# Edits to a nanobody directed at a WGR domain

The starting design is a 121-residue nanobody modelled against a WGR domain-containing protein from Gammaproteobacteria, where it lies across the target's strands and an adjoining loop.

Target sequence: MATTLIRYQRGTRHYALLLQQDLLGDWTVVKVFGRRNTAKGKILVKAFLDEEQATTYFVQECRRREQRGYELVPPPSTSKMKTEKSK

Starting nanobody: EVQLVESGGGVVQPGGSLRLSCAASGFTLDDIFNYWYRQAAGIERELIARIYNGDLIKYVDSVKGRFTISRDNSENTMYLQMNSLRAEDTGLYYCAKTIFDFRSFTFPKIWGQGTLVTVSS

Folding the sequences together gives this model.
Amino acid sequence: MATTLIRYQRGTRHYALLLQQDLLGDWTVVKVFGRRNTAKGKILVKAFLDEEQATTYFVQECRRREQRGYELVPPPSTSKMKTEKSK
Amino acid sequence: EVQLVESGGGVVQPGGSLRLSCAASGFTLDDIFNYWYRQAAGIERELIARIYNGDLIKYVDSVKGRFTISRDNSENTMYLQMNSLRAEDTGLYYCAKTIFDFRSFTFPKIWGQGTLVTVSS
């Protein structure tokens, strides 16, 4: 089962997109967004009949973020990126 | 401090019913990423029911038709109604909720402590 998480940032705005099959078998896209000075934000979940529909929606949402000027946030962890000690 | 606290477990005969409650404190429980799990002795904790968004409710096959998850909009409490209980339903029952941590970009879970359900004749 494939799980894909992509994270975006634009200024103070944060946006994360997750495509996954959940433990009960639904294909879902999870959208999480908010602002950088809070540990909370909005979460929206959309379920789909199959993987193809979920993937199509996921890709469209990623393109929309990029068209609106969001930049990818690389996965945490290589030794060169040191800001993570304040979790 | 944020907490989930389960209650309503007990001993019941096969075919009986119980209603479990999951009360939230320190935060407002909403319809997003709410779960019930159970754990029988010697096996892994199993997801049995979830609500993602008020109307995206799903159950594992072994409890379909017997268990109903719900939430009262005016209460900070989620429920699991368990009917037609069987011996194999015996175990610790946990509620859980996933939140998003914008600092780490992770989905941590808040877990309750569990409430014991024993189905025995």

All structures, and all judgements of whether an edit helps, harms or preserves binding, are computed rather than measured. Numbering is sequential along each chain, not by an antibody scheme, and residues belong to the binder unless assigned to the target.

CDR2 supplies the polar contacts. Arg50 forms salt bridges with target Asp22 and Asp26, Tyr52 hydrogen-bonds to target Asp22, and Lys58 pairs with target Asp26. Nearby, framework Leu47 rests against target Leu23 and Leu24. The remainder is largely hydrophobic: Ile32, Phe33 and Leu56 together cover target Val30, Ile43 and Val45, while in CDR3 Phe100, Phe102 and Phe107 gather around target Val32 and Phe105 lies against target Arg7 and His14.

1. With Lys58His, the predicted association with the target deteriorates. Besides its salt bridge to target Asp26, Lys58 donates a hydrogen bond to the backbone of target Leu24. The variant cannot be placed reliably, but histidine, shorter and mostly neutral, probably serves neither role well.

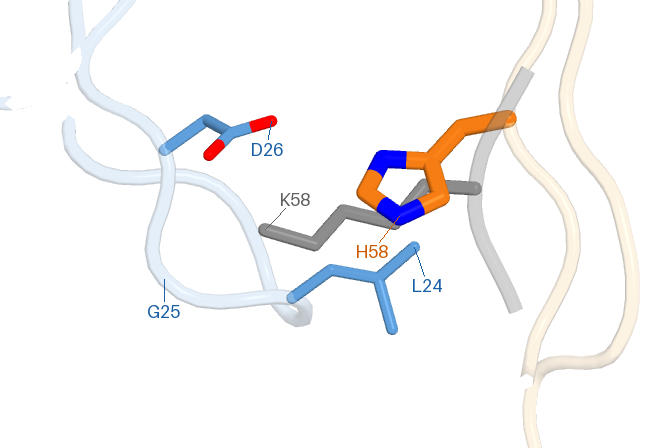
Lys58His, with the old side chain in gray, the new one in orange, and target Leu24, Gly25 and Asp26 in blue. Only one of the repeated predictions is pictured each time, with dashes for its possible hydrogen bonds; the description keeps to bonds found in a majority of the models.

2. The Tyr52Thr/Asn53Leu/Ser104Leu variant's modelled binding parallels that of the working design, which remains the starting sequence. Thr52 keeps contact with target Val45 but gives up the hydrogen bond to target Asp22. Leu53 reaches target Ile43, and Leu104, like the serine, only grazes target Arg7. Added packing by Leu53, Ile32 and Phe33 may offset the lost bond.

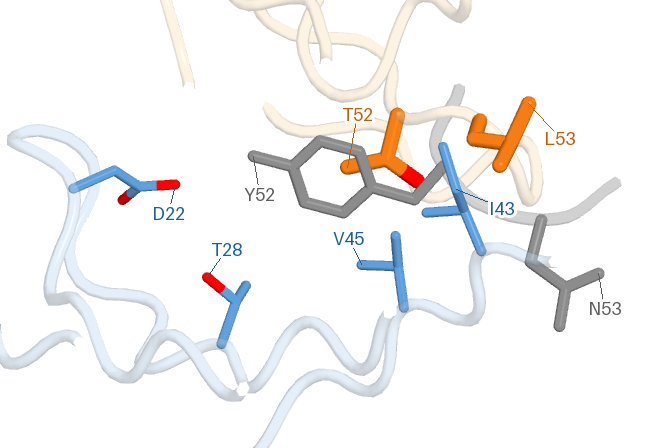
Tyr52Thr/Asn53Leu beside target Asp22, Thr28, Ile43 and Val45.

3. If Lys109Thr is introduced, the target is expected to find the binder an essentially unchanged partner. Neither residue at this CDR3 position touches the target consistently, so the charge appears to matter little. The edit is not kept.

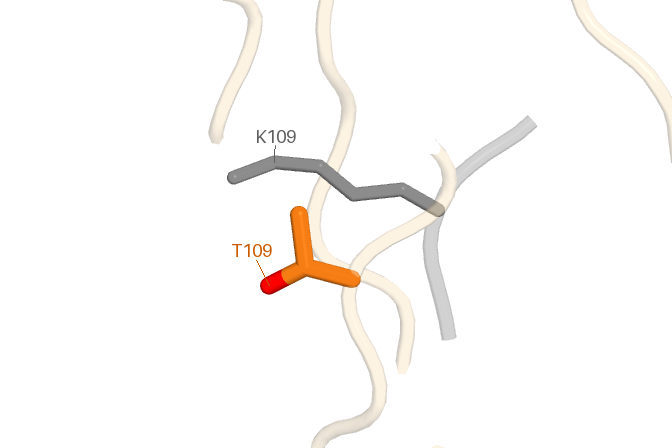
Lys109Thr, with no target residue near enough to draw.

4. Under Arg50Ser/Phe102Ala/Phe105Val, the interface is predicted to become far weaker, and no dependable pose emerges. Serine cannot replace the salt bridges to target Asp22 and Asp26. The smaller CDR3 residues also offer less surface where Phe102 met target Val32 and Ala39 to Gly41, and Phe105 met target Arg7 and His14. Any of these losses could contribute.

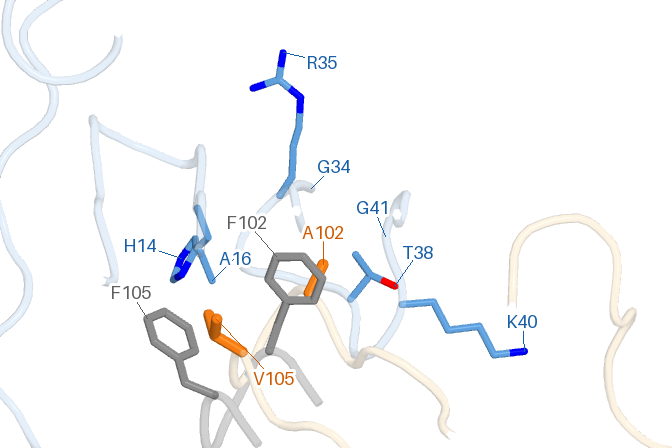
Phe102Ala/Phe105Val laid onto the earlier pose, near target His14, Ala16, Lys40 and Gly41.

5. For Phe33Ser/Tyr52Phe/Leu56Val, the computed affinity declines sharply, leaving the binder's position uncertain. Ser33 lacks the ring that covered target Val30 and Val45, Phe52 lacks the hydroxyl that bonded to target Asp22, and Val56 has less reach toward target Val45. Since design 2 tolerates losing that bond, reduced hydrophobic cover is a plausible cause, though no edit is isolated.

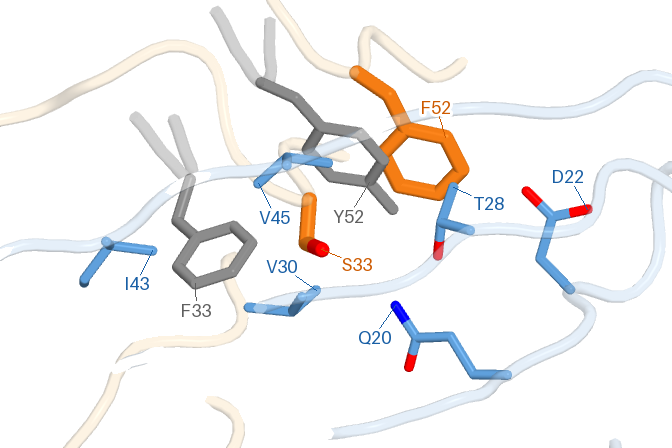
Phe33Ser/Tyr52Phe with target Asp22, Thr28, Val30 and Val45.

6. With Phe102Met, the modelled association improves, and this variant becomes the working design. Methionine retains the contacts with target Val32, Ala39 and Gly41 and exchanges target Lys40 for target Phe33. Elsewhere, the binder's own Phe33 gains target Gln20, and Phe100 gains target Val30 and Ile43. A flexible chain in place of a rigid ring may let these neighbours settle closer to the strands.

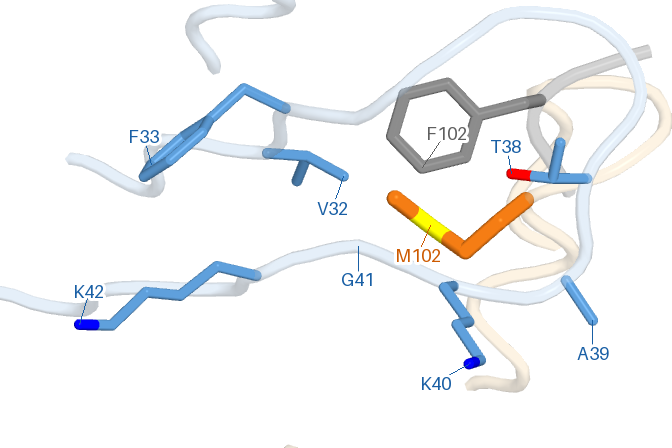
Phe102Met among target Val32, Phe33, Ala39, Lys40 and Gly41.

7. The Arg103Asp/Ser104Thr/Phe107Trp variant underperforms the working design in predicted binding. Asp103 loses the arginine's contact with target Ala39, and Thr104 makes no lasting contact. The bulkier Trp107 keeps target Leu18 but leaves target Ala16 and Val32 for Leu5, while Phe100 loses target Val30 and Ile43. The hydrophobic cluster seems disturbed, though the blame cannot be assigned to tryptophan alone.

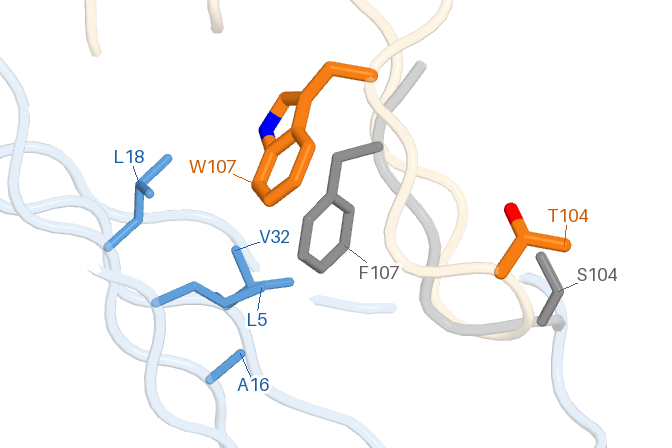
Ser104Thr/Phe107Trp with target Leu5, Ala16, Leu18 and Val32.

8. If Tyr59Met/Arg103Ser/Phe105Tyr is introduced, the binder is expected to be a looser partner. In the working design, Phe105 bonds through its backbone to target Arg7 and nestles among target His14, Tyr15, Ala16, Val32 and Phe33. The pose now shifts, and Tyr105 lies against target Leu5 and Arg7, perhaps because its hydroxyl suits the former site poorly. Ser103 also loses target Ala39, while position 59 still only brushes target Leu24.

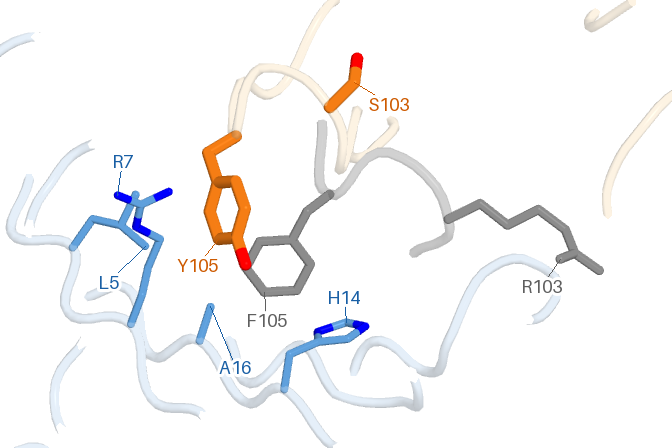
Arg103Ser/Phe105Tyr near target Leu5, Arg7, His14 and Ala16, with the old binder laid onto the new pose.

9. Under Phe33His/Tyr52Asn/Lys58Leu, the computed interface becomes much weaker, with no trustworthy placement. Histidine is a more polar partner for target Val30 and Val45, asparagine lacks the tyrosine's reach toward target Asp22, and leucine cannot form a salt bridge with target Asp26. Both packing and polar bonding probably suffer.

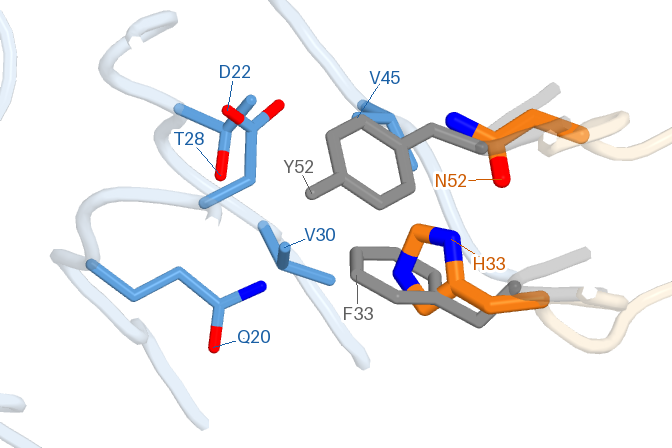
Phe33His/Tyr52Asn laid onto the earlier pose, beside target Gln20, Asp22, Val30 and Val45.

10. For Ile32Trp/Arg50Lys/Lys58Asn, the predicted affinity falls steeply, and the pose is again unresolved. Lys50 keeps a positive charge but lacks the forked group with which arginine engaged target Asp22 and Asp26, and Asn58 removes the other charge facing that site. Trp32 may also be too large where isoleucine met target Ile43.

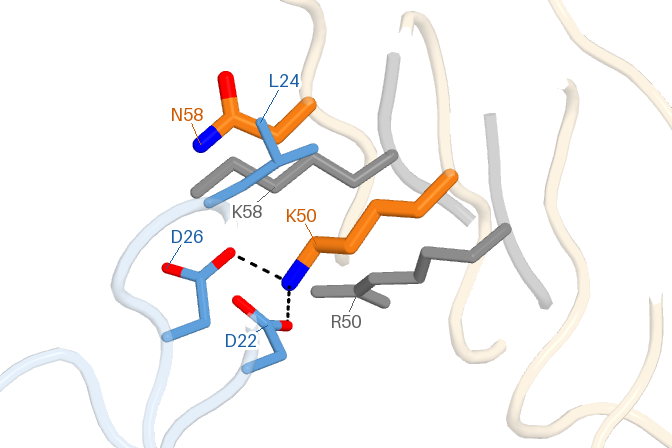
Arg50Lys/Lys58Asn with target Asp22, Leu24 and Asp26.

11. With Pro108Arg, the modelled association deteriorates. Neither residue contacts the target steadily, so the effect appears indirect, perhaps because proline helps shape CDR3. Phe33, Asn53 and Phe100 lose target Gln20, Val45 and Val30, respectively, although Met102 gains target Gly34 and Phe105 adds packing against target Arg7.

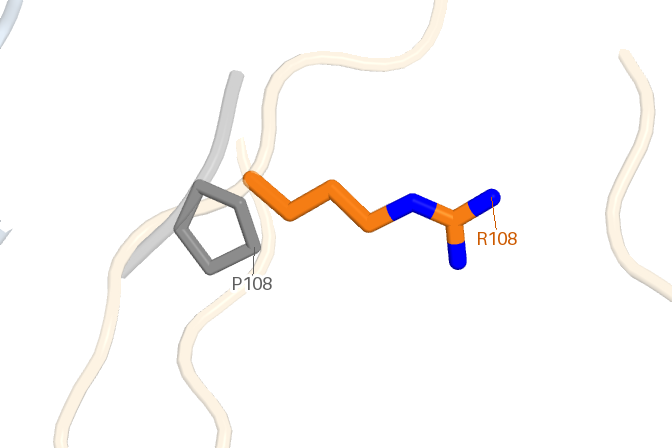
Pro108Arg, with no target residue within drawing range.

12. The Ile32Ala/Met102Phe/Arg103Pro variant roughly matches the working design in computed binding and is not adopted. In a shifted pose, Ala32 still meets target Ile43, Phe102 lies against target Leu5 and Ala16 instead of the methionine's site, and Pro103 has only glancing contacts. A new hydrogen bond from Asn53 to the backbone of target Val45 may help balance the packing that Leu56 loses.

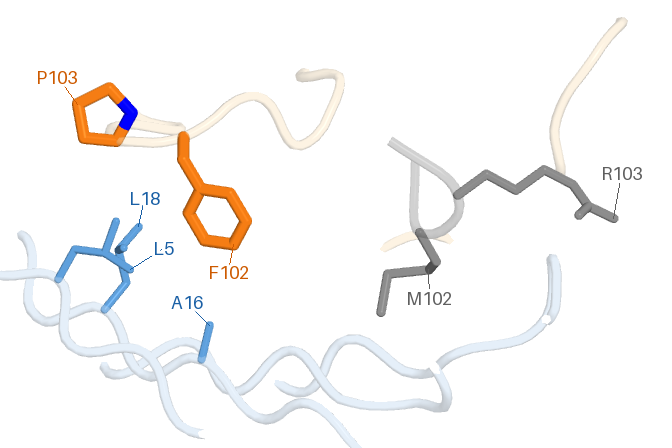
Met102Phe/Arg103Pro near target Leu5, Ala16 and Leu18, with the old binder laid onto the new pose.

13. If Lys58Tyr/Met102Trp/Phe107Ile is introduced, the target is predicted to find the binder a far looser partner. No reliable complex results. Losing the lysine's salt bridge to target Asp26 probably contributes, as in design 1. Trp102 may also crowd the methionine's site, and Ile107 may cover target Ala16, Leu18 and Val32 less fully than a ring.

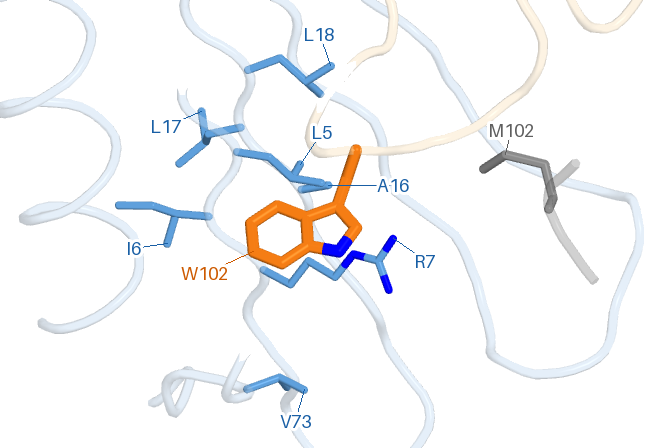
Met102Trp laid onto the earlier pose, near target Leu5, Arg7, Ala16 and Leu18.

14. Under Ser104Thr, the modelled interface becomes weaker. Serine has no persistent contact and threonine merely skims target Arg7, so direct contacts do not explain the result. The branched side chain may alter the loop, since Phe100 loses target Val30 and Met102 trades target Val32 for Gly34.

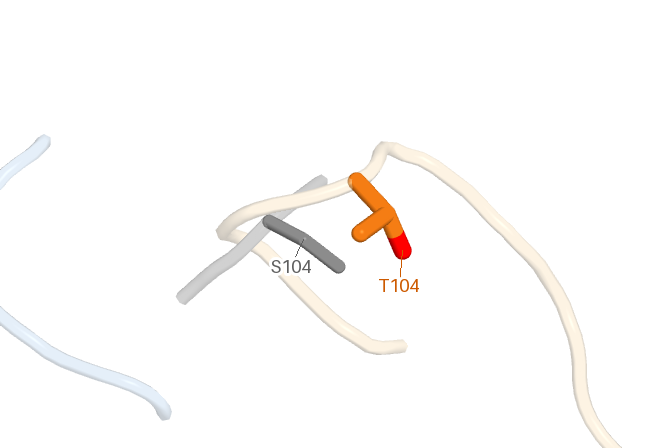
Ser104Thr, with no target residue close enough to show.

15. For Arg103Ser, the predicted affinity declines. Arginine's long side chain rests against target Ala39, a contact serine does not maintain, and Phe33, Asn53 and Phe100 also lose packing. This single edit suggests that removing Arg103 contributes to the declines in designs 7 and 8, although design 12 accommodates proline in a different pose.

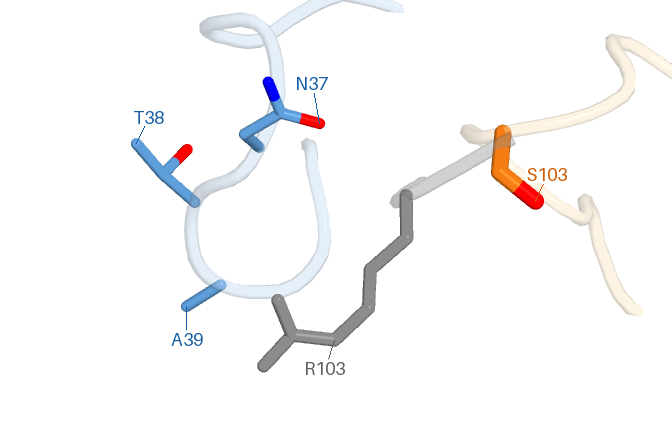
Arg103Ser beside target Asn37, Thr38 and Ala39.

16. With Ile32Pro/Thr98Ser/Phe100Trp, the computed association improves greatly, and all three edits join Phe102Met in the working design. The pose shifts: where Phe100 touched target Val30, Val32 and Ile43, Trp100 spans target Ala16, Leu18 and Val32. Pro32 keeps target Ile43 and adds Val45, while position 98 remains without a stable contact. Asn53 now bonds to the backbone of target Val45, Tyr52 regains that valine, and Phe105 reaches target Leu5, although Leu56 and Phe33 give up packing. The broad indole ring plausibly suits this hydrophobic surface, but its contribution cannot be separated from those of the other edits.

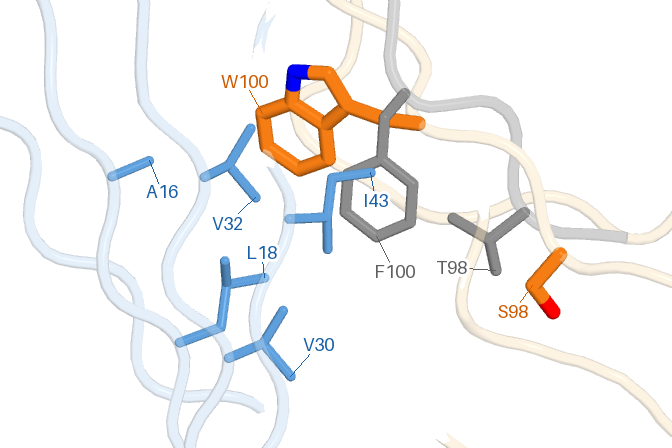
Thr98Ser/Phe100Trp with target Ala16, Leu18, Val30, Val32 and Ile43.

17. The Asn53Trp variant's predicted binding falls short of the working design's. Tryptophan leans against target Ile43 but forfeits the hydrogen bond to the backbone of target Val45, and Tyr52 loses target Thr28. In this pose, a small polar side chain appears to suit the exposed backbone better than a large ring.

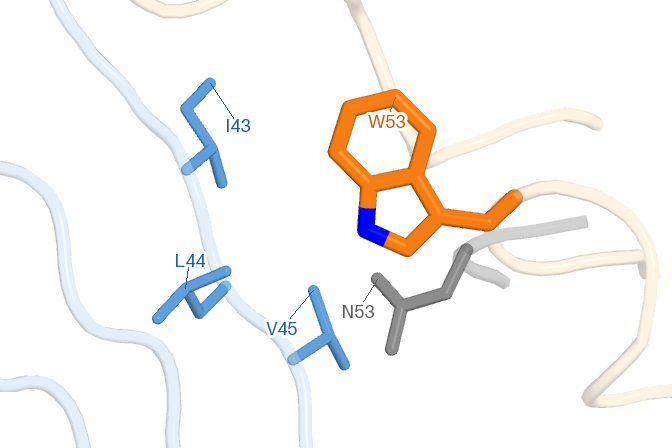
Asn53Trp beside target Ile43, Leu44 and Val45.

The best design overall is design 16, which carries Ile32Pro/Thr98Ser/Phe100Trp/Phe102Met. It is predicted to bind far better than the start, with moderate confidence in the modelled interface.

Final nanobody: EVQLVESGGGVVQPGGSLRLSCAASGFTLDDPFNYWYRQAAGIERELIARIYNGDLIKYVDSVKGRFTISRDNSENTMYLQMNSLRAEDTGLYYCAKSIWDMRSFTFPKIWGQGTLVTVSS

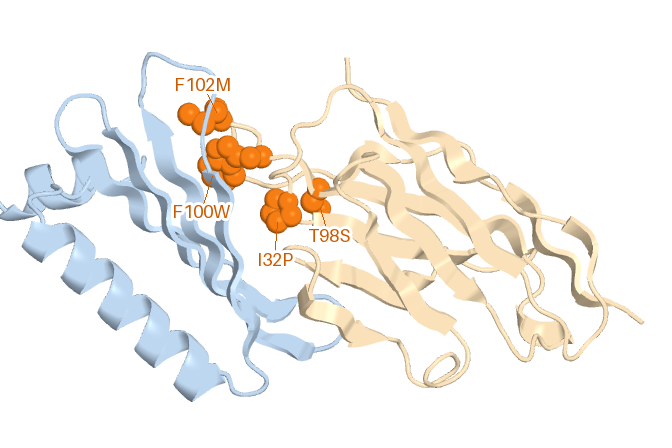
The final complex, with the target in pale blue, the binder in pale orange, and side chains that differ from the start as orange spheres.

The predictions favor a binder that combines charge pairing with broad hydrophobic cover. Target Asp22 and Asp26 are best met by long, positive side chains, Arg50 and Lys58. Every design that replaces either fares worse, though only Lys58 is tested alone. Tyr52 supports this site but can be replaced alongside other edits, Asn53 offers a small amide to the backbone of target Val45, and Leu47 covers the leucines of the target loop.

Across the strands, the predictions favor nonpolar and aromatic residues: Pro32 and Phe33 around target Val45, Trp100 and Phe107 over target Leu18 and Val32, and Phe105 against target Leu5 and Arg7. Met102 helps in the earlier pose but is not a main contact in the final one. The predictions argue against removing the CDR2 charges, placing tryptophan at 53, and combinations that make position 33 polar or shrink the CDR3 rings. They also call for care at Arg103, Ser104 and Pro108, where single edits weaken modelled binding despite little direct contact with the target.